Designing a nanobody against allophycocyanin alpha chain 2

The binder covers a mostly helical surface of allophycocyanin alpha chain 2 from Microchaete diplosiphon, where hydrophobic side chains lie among polar and charged ones. It is a nanobody, with binding loops called CDR1, CDR2 and CDR3. Every structure and every verdict on binding here comes from computation, not measurement.

Target sequence: SIITKMILNADAEVRYLTPGELDQINIFVKSSQRRLQLVEALTQSRATIVKQAGKDIFQRFPRLVAPGGNAYGENMTATCLRDMDYYLRLITYSVAAGDTTPIQEIGIVGVRQMYRSLGTPIDAVAESVRAMKNITTSMLSGEDASEVGTYFDYLITNLQ

Starting binder: EVQLVESGGGLVKPGGSLRLSCAASGRTFSIKTMAWFRQAPGKEREFVSAIYDDGSTNYADSVKGRFTISRDNAKNSLYLQMNSLRAEDTAVYYCAAALLRPPLGDADFYPYWGQGTLVTVSS

Backbone model:
Amino acid sequence: SIITKMILNADAEVRYLTPGELDQINIFVKSSQRRLQLVEALTQSRATIVKQAGKDIFQRFPRLVAPGGNAYGENMTATCLRDMDYYLRLITYSVAAGDTTPIQEIGIVGVRQMYRSLGTPIDAVAESVRAMKNITTSMLSGEDASEVGTYFDYLITNLQ
Amino acid sequence: EVQLVESGGGLVKPGGSLRLSCAASGRTFSIKTMAWFRQAPGKEREFVSAIYDDGSTNYADSVKGRFTISRDNAKNSLYLQMNSLRAEDTAVYYCAAALLRPPLGDADFYPYWGQGTLVTVSS
């Protein structure tokens, strides 16, 4: 977490937390109600976000749903939508935590190897996350849109 | 959760006015957007108007200038003032609420709906 990173940095310099570091912790604490309301909103809309992003991706990459594609058939289509739901869920965890740590520690460990073994093109995965980003941030404003967009971008960058 | 109850529907002559109300209860502090939709017999549900948590509003072109949406946060209530009513305004009017700011007219992002109130515009 941001708090843990600040503590480790202060310990490496053999010092106590500065007033500036305490101010950053206070900003994080004061944002918690906004962040939890945002988690609730995204959680409530998750199925619609995934469905609309999936429709966009299958229209843009029709080979995914064609015979021989990674999303061909009802079972494979459902698996692809489940993966998108998984990534959206990681975004909601980052909103709750206030940083990218959930994505770093849960979401991207071993994921490139998994897609390689399944034959899934990693670029298509990244584009499906981008479709979810575009849909999600279009429904948010101000600080919420900026924060959520940052978490999506972090995930997209680490998938490529 | 959130519960929505509409009232104020009825029969009115063309050119007349009517005011719809929607009372919200439950976890109302989470609501970011409230909206009115309507469904005429044999037609798909269509967007009428939305009001957001910053007070900004949007209207369908067919009602702009005739309808006014408003919200009373203290009473957790949504209103639709309908003026200059026409026969084509005849529909069941629905109150809807969302926890985010849905794209204009996208009903799929409104998880909460009222039961509807019938408005009939007829001679």
């Amino acid at each position: 977490s941001i708090i843990t990173k600040m503590i480790l940095n202060a310990d490496a310099e053999v010092r106590y937390l500065t007033p500036g570091e305490l101010d950053q912790i206070n900003i994080f604490v004061k944002s918690s109600q906004r962040r939890l309301q945002l988690v609730e909103a995204l959680t409530q809309s998750r199925a619609t976000i995934v469905k609309q992003a999936g429709k966009d991706i299958f229209q843009r990459f029709p080979r995914l749903v064609a015979p021989g594609g990674n999303a061909y058939g009802e079972n494979m289509t459902a698996t692809c939508l489940r993966d998108m739901d998984y990534y959206l869920r990681l975004i909601t965890y980052s909103v709750a935590a206030g940083d990218t740590t959930p994505i770093q520690e849960i979401g991207i460990v071993g994921v490139r190897q998994m897609y390689r073994s399944l034959g899934t093109p990693i670029d298509a995965v990244a584009e499906s996350v981008r479709a979810m980003k575009n849909i999600t941030t279009s429904m948010l404003s101000g600080e919420d849109a900026s924060e959520v967009g940052t978490y999506f971008d972090y995930l997209i960058t680490n998938l490529q | 959760e959130v519960q929505l109850v509409e009232s104020g529907g009825g029969l009115v002559k063309p050119g007349g006015s009517l005011r719809l109300s929607c009372a919200a209860s439950g976890r109302t502090f989470s609501i970011k957007t409230m909206a009115w939709f309507r469904q005429a017999p044999g037609k798909e549900r269509e967007f009428v108007s939305a009001i957001y948590d910053d007070g900004s509003t949007n209207y369908a072109d067919s009602v702009k200038g005739r309808f006014t949406i408003s919200r009373d946060n203290a009473k957790n209530s949504l209103y639709l003032q309908m003026n200059s009513l026409r026969a084509e305004d005849t529909a069941v009017y629905y109150c809807a609420a969302a926890l985010l700011r849905p794209p204009l007219g996208d009903a799929d992002f409104y998880p909460y709906w009222g039961q509807g109130t019938l408005v009939t515009v007829s001679s």

Numbering is sequential along each chain, with no antibody scheme. Each step makes replacements in the parent, the best binder so far, and is judged against it.

1. In CDR3, Leu99 rests against target Glu40, Ala41 and Gln44, and Phe109 against target Ser45, Thr48, Ile49, Gln52 and Met139. Would Leu99Arg + Phe109Leu be expected to raise or lower binding? Lower it sharply, so the parent stays. The binder can no longer be placed reliably. Burying a charge or losing the aromatic ring could each be responsible.

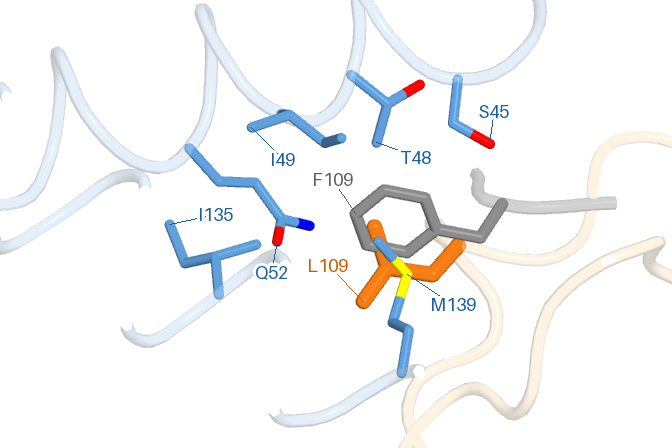
Phe109Leu, with the old side chain gray and the new one orange, beside blue target residues including Ile49 and Met139. Only one of the repeated predictions is pictured each time, with dashes for its possible hydrogen bonds; a bond that most other predictions lack is treated as absent in the text.

2. Arg101 in CDR3 lies against target Met139, their backbones hydrogen-bonded, and Phe109 touches the same methionine. What would Arg101Asn + Phe109Ile do to target engagement? The prediction is far weaker engagement, and the pair is dropped. No dependable complex emerges. Isoleucine is hydrophobic, but its branched shape may be a poor substitute for a flat ring.

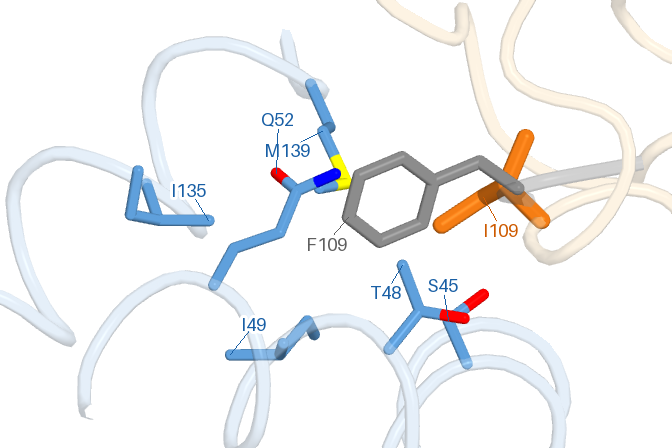
Phe109Ile among target Ser45, Thr48, Ile49, Gln52, Ile135 and Met139.

3. Is predicted binding lower or higher after Phe109Ser + Tyr112Thr, which replaces the ring lying on target Ile49 and a CDR3 tyrosine grazing target Gln44? Much lower, and the parent stands. The binder's placement is again uncertain. Small, polar serine probably cannot cover the surface that phenylalanine does.

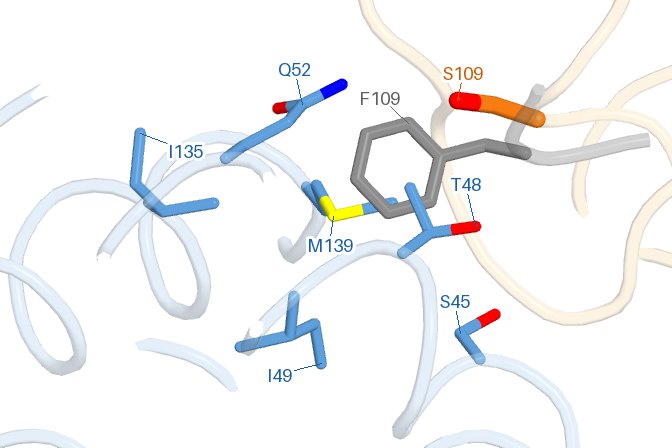
Phe109Ser with target residues including Thr48, Ile49 and Met139.

4. Asp106 in CDR3 hydrogen-bonds to target Gln52, which Phe109 also touches. Gain, loss or no change from Asp106Phe + Phe109Leu? A large predicted loss, so neither is kept. There is no trustworthy arrangement to inspect, but every step so far removes Phe109, making that the likeliest common cause.

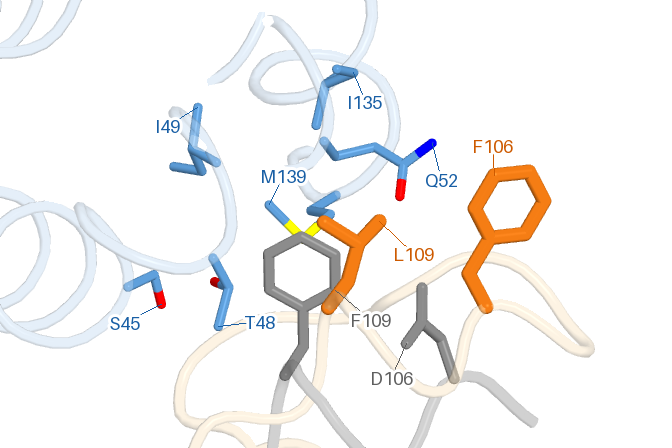
Asp106Phe + Phe109Leu near target Ile49, Gln52 and Met139.

5. In CDR3, Leu104 has no lasting target contact, while Pro111 leans on target Gln44. Does Leu104Phe + Pro111Asn improve predicted binding? Yes, greatly, and this becomes the parent. Asn111 hydrogen-bonds to target Ser45, while Phe104 still finds no regular partner. A polar side chain plausibly suits this polar stretch of helix, and removing proline may free the backbone, although an indirect contribution from Phe104 remains possible.

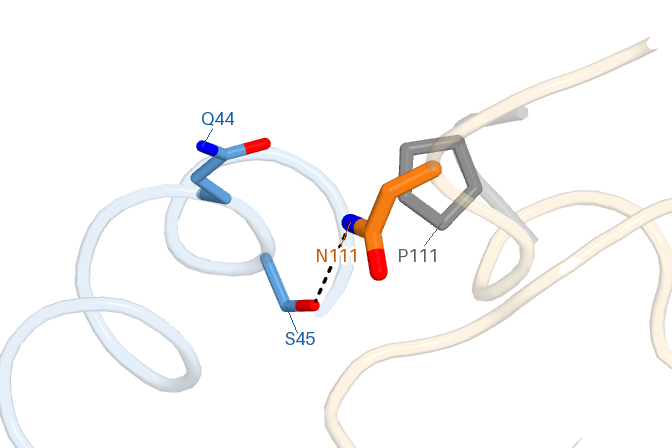
Pro111Asn beside target Gln44 and Ser45.

6. Ser30 in CDR1 now only brushes target Gln37 and Glu40, and Tyr112 hydrogen-bonds to target Gln44. Does Ser30Asn + Tyr112Asp retain less predicted affinity than the parent? No, about the same, and the parent stays. Asn30 hydrogen-bonds to both of its target neighbours, but Asp112 hardly reaches Gln44. Binder Asn111 shifts its bond from target Ser45 to the Gln44 backbone, and binder Asp108 gains a salt bridge to target Lys51. Gains and losses may cancel.

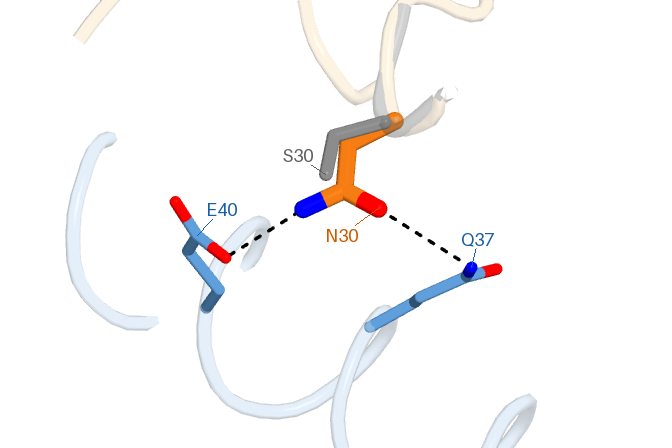
Ser30Asn beside target Gln37 and Glu40.

7. Asp106 and Asn111 hydrogen-bond to target Gln52 and Ser45, respectively. Would Asp106Tyr + Asn111Ala be expected to raise or lower binding? Lower it greatly, so both are discarded. Tyr106 only skims Gln52, Ala111 rests on target Gln44, and binder Phe29 leaves target Gln37, although binder Ser30 gains a bond to target Glu40. Losing the polar group at 111 is a plausible cause, but this step does not isolate it.

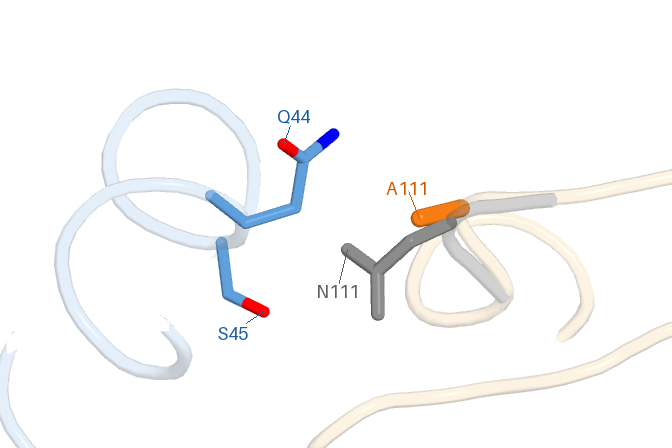
Asn111Ala beside target Gln44 and Ser45.

8. Phe29 in CDR1 lies against target Gln37, while Arg101 holds target Met139 through packing and a backbone hydrogen bond. What follows for engagement from Phe29Ser + Arg101Asn? It is predicted to strengthen, and both replacements carry forward. Ser29 scarcely meets Gln37, and Asn101 keeps the same contacts as arginine. The contacts do not explain the gain.

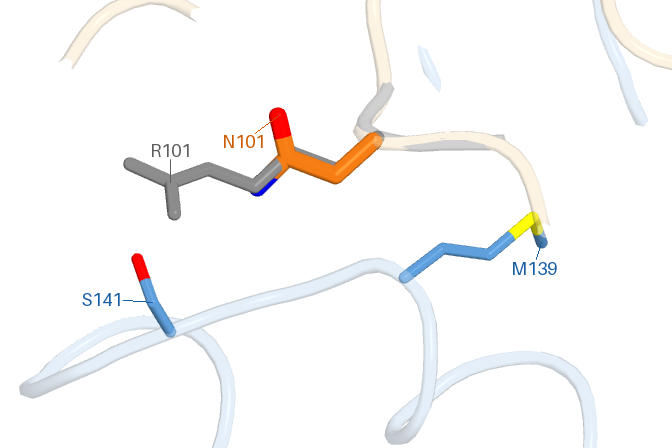
Arg101Asn beside target Met139 and Ser141.

9. Arg27 in CDR1 forms a salt bridge with target Glu40, and Pro103 in CDR3 sits on target Met139. Is modelled binding lower or higher after Arg27Lys + Pro103Phe? Essentially the same, so the parent remains. Lys27 keeps the bridge and lies against Glu40. Phe103 has no stable contact, and binder Asn101 stops packing against Met139. Either positive side chain seems to serve at 27, and the proline contact looks dispensable.

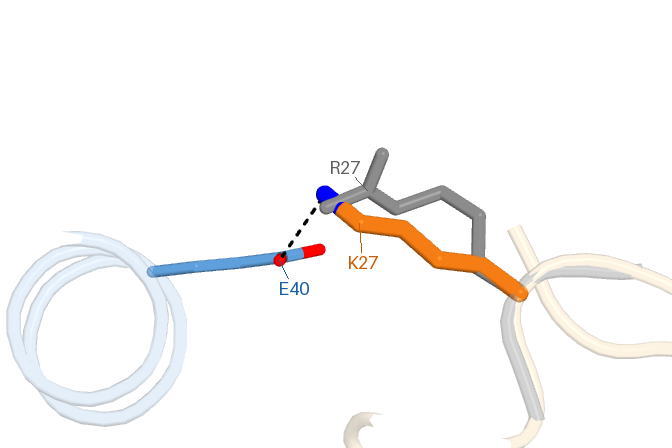
Arg27Lys beside target Glu40.

10. Gain, loss or no change from Arg27Gly + Asn111Thr, given that the old residues pair with target Glu40 and Ser45, respectively? A slight predicted loss, and the parent is kept. Gly27 loses the salt bridge, and Thr111 settles against target Gln44 without the Ser45 hydrogen bond. The small cost suggests that neither interaction is essential.

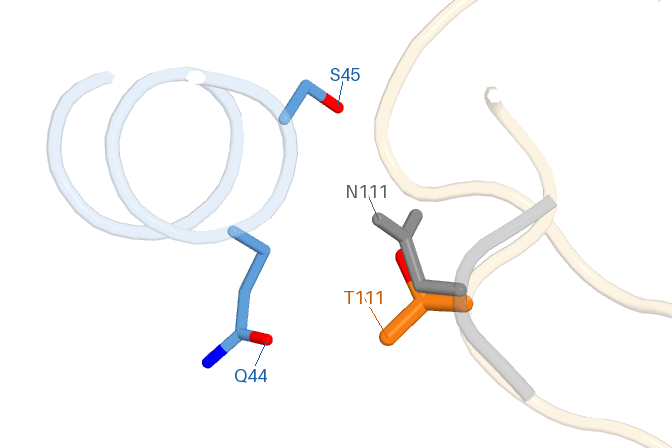
Asn111Thr beside target Gln44 and Ser45.

11. Ser30 lightly touches target Gln37 and Glu40, and Asp106 hydrogen-bonds to target Gln52. Is Ser30Asn + Asp106Tyr an improvement? No, predicted binding is neither better nor worse, and the parent stays. Asn30 bonds to Gln37 and Glu40, while Tyr106 lies against Gln52. Binder Glu1 approaches the like-charged Glu40, and binder Phe109 slips off target Ser45, perhaps offsetting the new bonds. Tolerance of Tyr106 here points toward Ala111 as the problem in step 7.

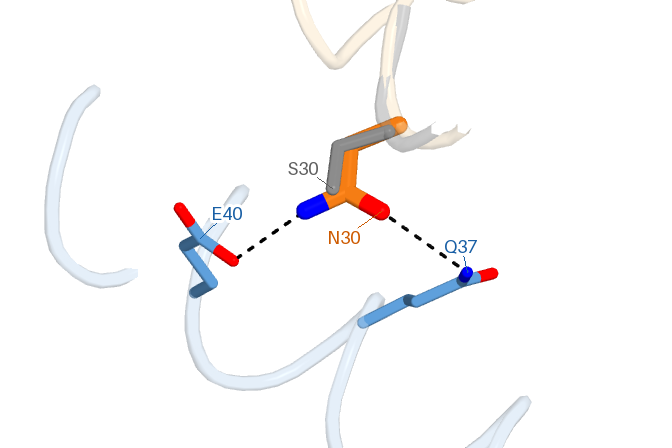
Ser30Asn with target Gln37 and Glu40.

12. In CDR1, Ser29 and Lys32 make only glancing contact with target Gln37 and Asp144, respectively. Does Ser29Asn + Lys32Ala retain less computed affinity? No, about the same, and the parent is unchanged. Asn29 remains marginal, and Ala32 has no consistent partner. Probably there is little to lose from such faint contacts.

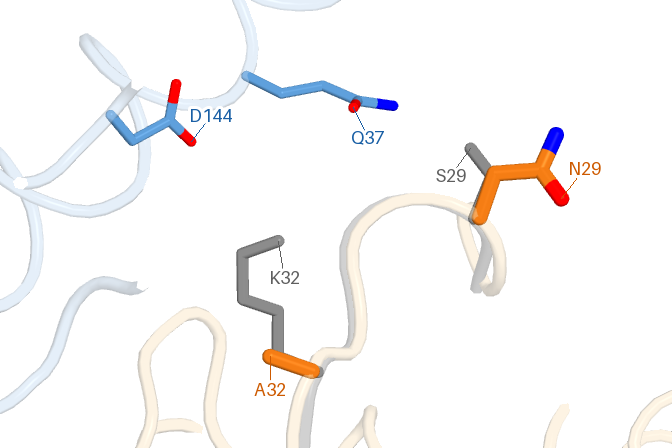
Ser29Asn + Lys32Ala with target Gln37 and Asp144.

13. Lys32 hardly reaches target Asp144, and Asp108 in CDR3 makes a backbone hydrogen bond to target Thr48. Would Lys32Arg + Asp108Glu be expected to raise or lower binding? Raise it slightly, giving a new parent. Arg32 forms a salt bridge with Asp144. Glu108 keeps the backbone bond, bridges to target Lys51 and hydrogen-bonds to target Gln52, while binder Leu100 gains contact with target Leu140. Both replacements keep their charge and extend their reach, which probably helps them meet their partners.

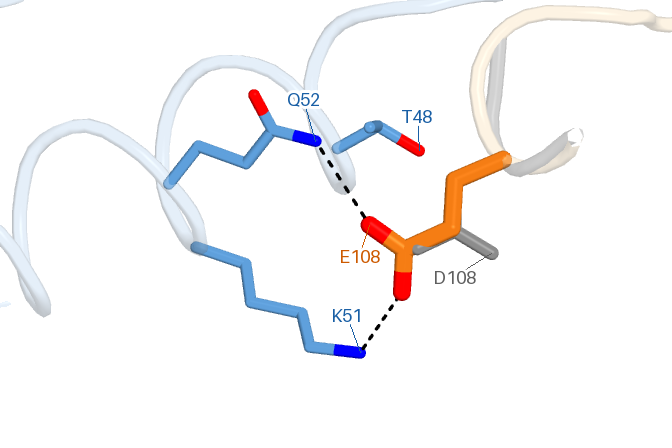
Asp108Glu beside target Thr48, Lys51 and Gln52.

14. Asn101 and Pro103 both rest on target Met139, with Asn101 also bonded backbone to backbone. What would Asn101Met + Pro103Trp do to engagement? No real change is predicted, and the parent stays. Met101 preserves both interactions, while Trp103 finds no lasting contact. Target Ser45 loses binder Phe109 and Asn111 as partners but gains binder Leu100. The backbone bond needs no particular side-chain group, which may explain why methionine is tolerated.

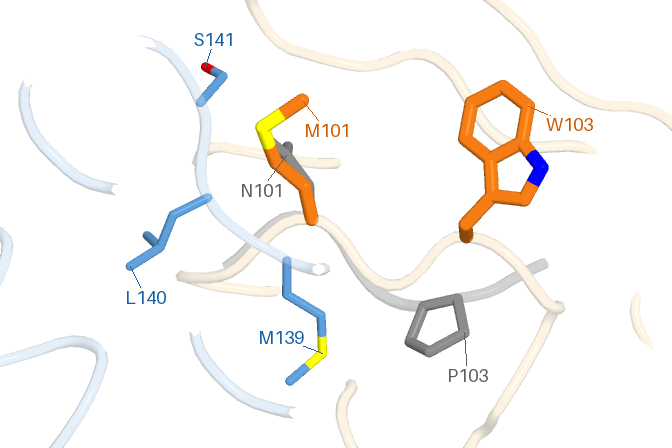
Asn101Met + Pro103Trp with target Met139, Leu140 and Ser141.

15. Glu108 bonds to target Thr48, Lys51 and Gln52, beside the patch around target Ile49 and Met139 that Phe109 covers. Is predicted binding lower or higher after Glu108Asn + Phe109Asp? Far lower, and the pair is rejected. Asn108 only grazes Thr48 and Lys51. Asp109 touches Thr48 and takes over the Lys51 salt bridge, but leaves the rest of the patch, and binder Ser30 and Leu99 lose target Glu40. A charge pair apparently cannot replace broad hydrophobic packing.

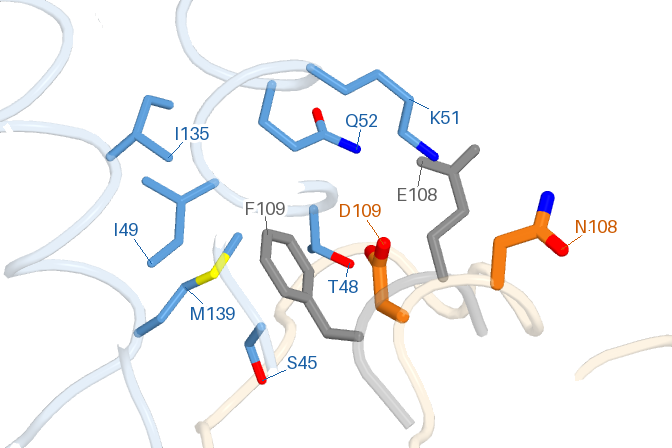
Glu108Asn + Phe109Asp near target Thr48, Ile49, Lys51 and Met139.

16. Arg32 pairs with target Asp144, and Asn101 sits against target Met139. Gain, loss or no change from Arg32Met + Asn101Leu? A predicted loss, so the parent holds. Met32 has no steady partner. Leu101 keeps the Met139 contacts and reaches target Leu140, which binder Leu100 gives up, and binder Ser30 loses its bond to target Glu40. The missing salt bridge, a poor fit of branched leucine, or both may be responsible.

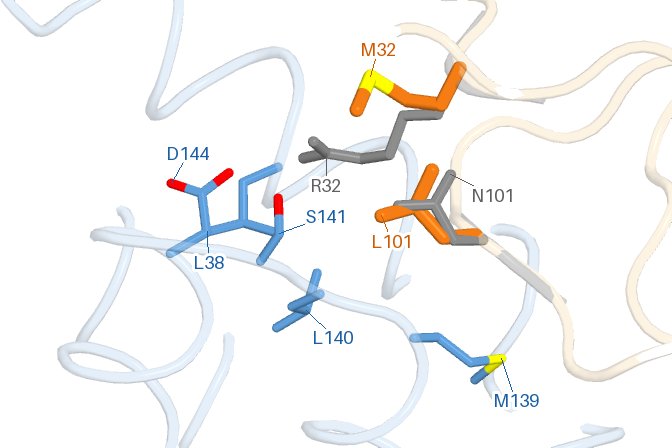
Arg32Met + Asn101Leu near target Met139, Leu140 and Asp144.

17. Asn58 in CDR2 has no regular target contact, whereas Asn101 lies on target Met139 and bonds to its backbone. Does Asn58Gly + Asn101Val improve predicted binding? No, it is a regression and is not kept. Gly58 remains unengaged and Val101 preserves the Met139 contacts, though binder Phe109 loses target Ser45. The contacts explain little here. Flexible glycine or branched valine might alter the shape of a loop.

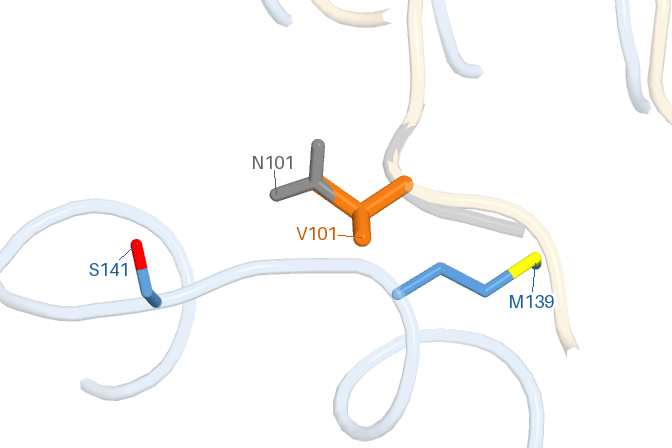
Asn101Val beside target Met139 and Ser141.

18. Pro103 touches target Met139, while Phe109 spans that residue and the target helix from Ser45 to Gln52. Does Pro103Ile + Phe109Asn retain less predicted affinity? Yes, far less, and the parent stays. Ile103 contacts target Ser138 and Met139, but Asn109 merely brushes target Thr48 and Gln52. Binder Ser30, Leu99 and Asp106 also lose contacts. New ones elsewhere, including a hydrogen bond from binder Asp53 to target Ser141, seem unable to make up for the ring.

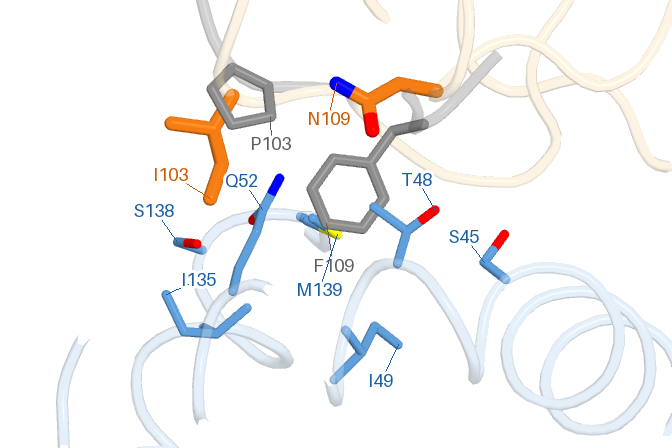
Pro103Ile + Phe109Asn near target Thr48, Gln52, Ser138 and Met139.

19. Ser29 skims target Gln37, and Asn111 hydrogen-bonds to target Ser45. Would Ser29Gln + Asn111Tyr be expected to raise or lower binding? Neither, so the parent is retained. Gln29 makes a backbone hydrogen bond with Gln37. Tyr111 lies across target Gln44 and Ser45 and hydrogen-bonds to target Thr48, which loses its backbone bond with binder Glu108. One set of polar contacts seems to substitute for another.

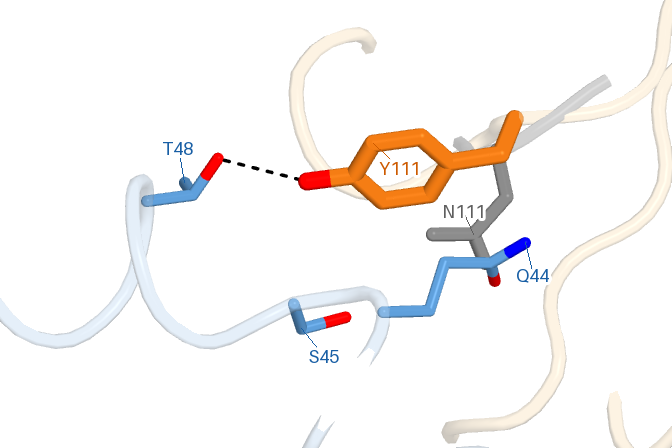
Asn111Tyr beside target Gln44, Ser45 and Thr48.

The best design overall comes from step 13 and carries Phe29Ser + Lys32Arg + Arg101Asn + Leu104Phe + Asp108Glu + Pro111Asn. Its predicted binding is far better than that of the starting binder, and its interface is modelled with confidence.

Final binder: EVQLVESGGGLVKPGGSLRLSCAASGRTSSIRTMAWFRQAPGKEREFVSAIYDDGSTNYADSVKGRFTISRDNAKNSLYLQMNSLRAEDTAVYYCAAALLNPPFGDAEFYNYWGQGTLVTVSS

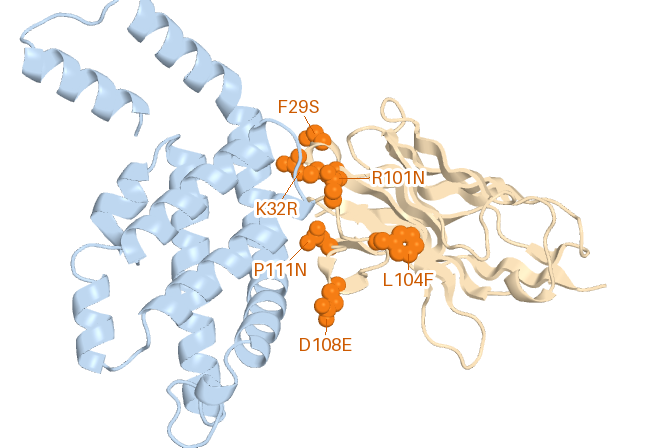
The final complex, with the target pale blue, the binder pale orange and side chains that differ from the start shown as orange spheres.

What does this target want from a binder? The predictions favor a hydrophobic centre supplied by CDR3. Binder Phe109 covers target Ser45, Thr48, Ile49, Gln52 and Met139, and every variant lacking it fares far worse, although each also carries another replacement. Binder Leu99 and Leu100 extend the packing over target Ala41 and its surroundings. Position 101 bonds backbone to backbone with target Met139, with asparagine in the best design and methionine apparently tolerated.

Around that centre, the predictions favor a side chain capable of hydrogen bonding at binder position 111, such as asparagine or tyrosine. Phe104 is worth keeping because it arrives with Asn111 in the largest gain. They also modestly favor long, complementary charges: binder Arg27 or Lys27 for target Glu40, Arg32 for target Asp144, and Glu108 for target Lys51.

Above all, the predictions argue against aliphatic, polar or acidic substitutes for Phe109. Less certainly, they argue against alanine at binder position 111 and leucine or valine at 101. Larger rings at 103 and extra hydrogen bonds from 30 bring no predicted gain in the pairs tried.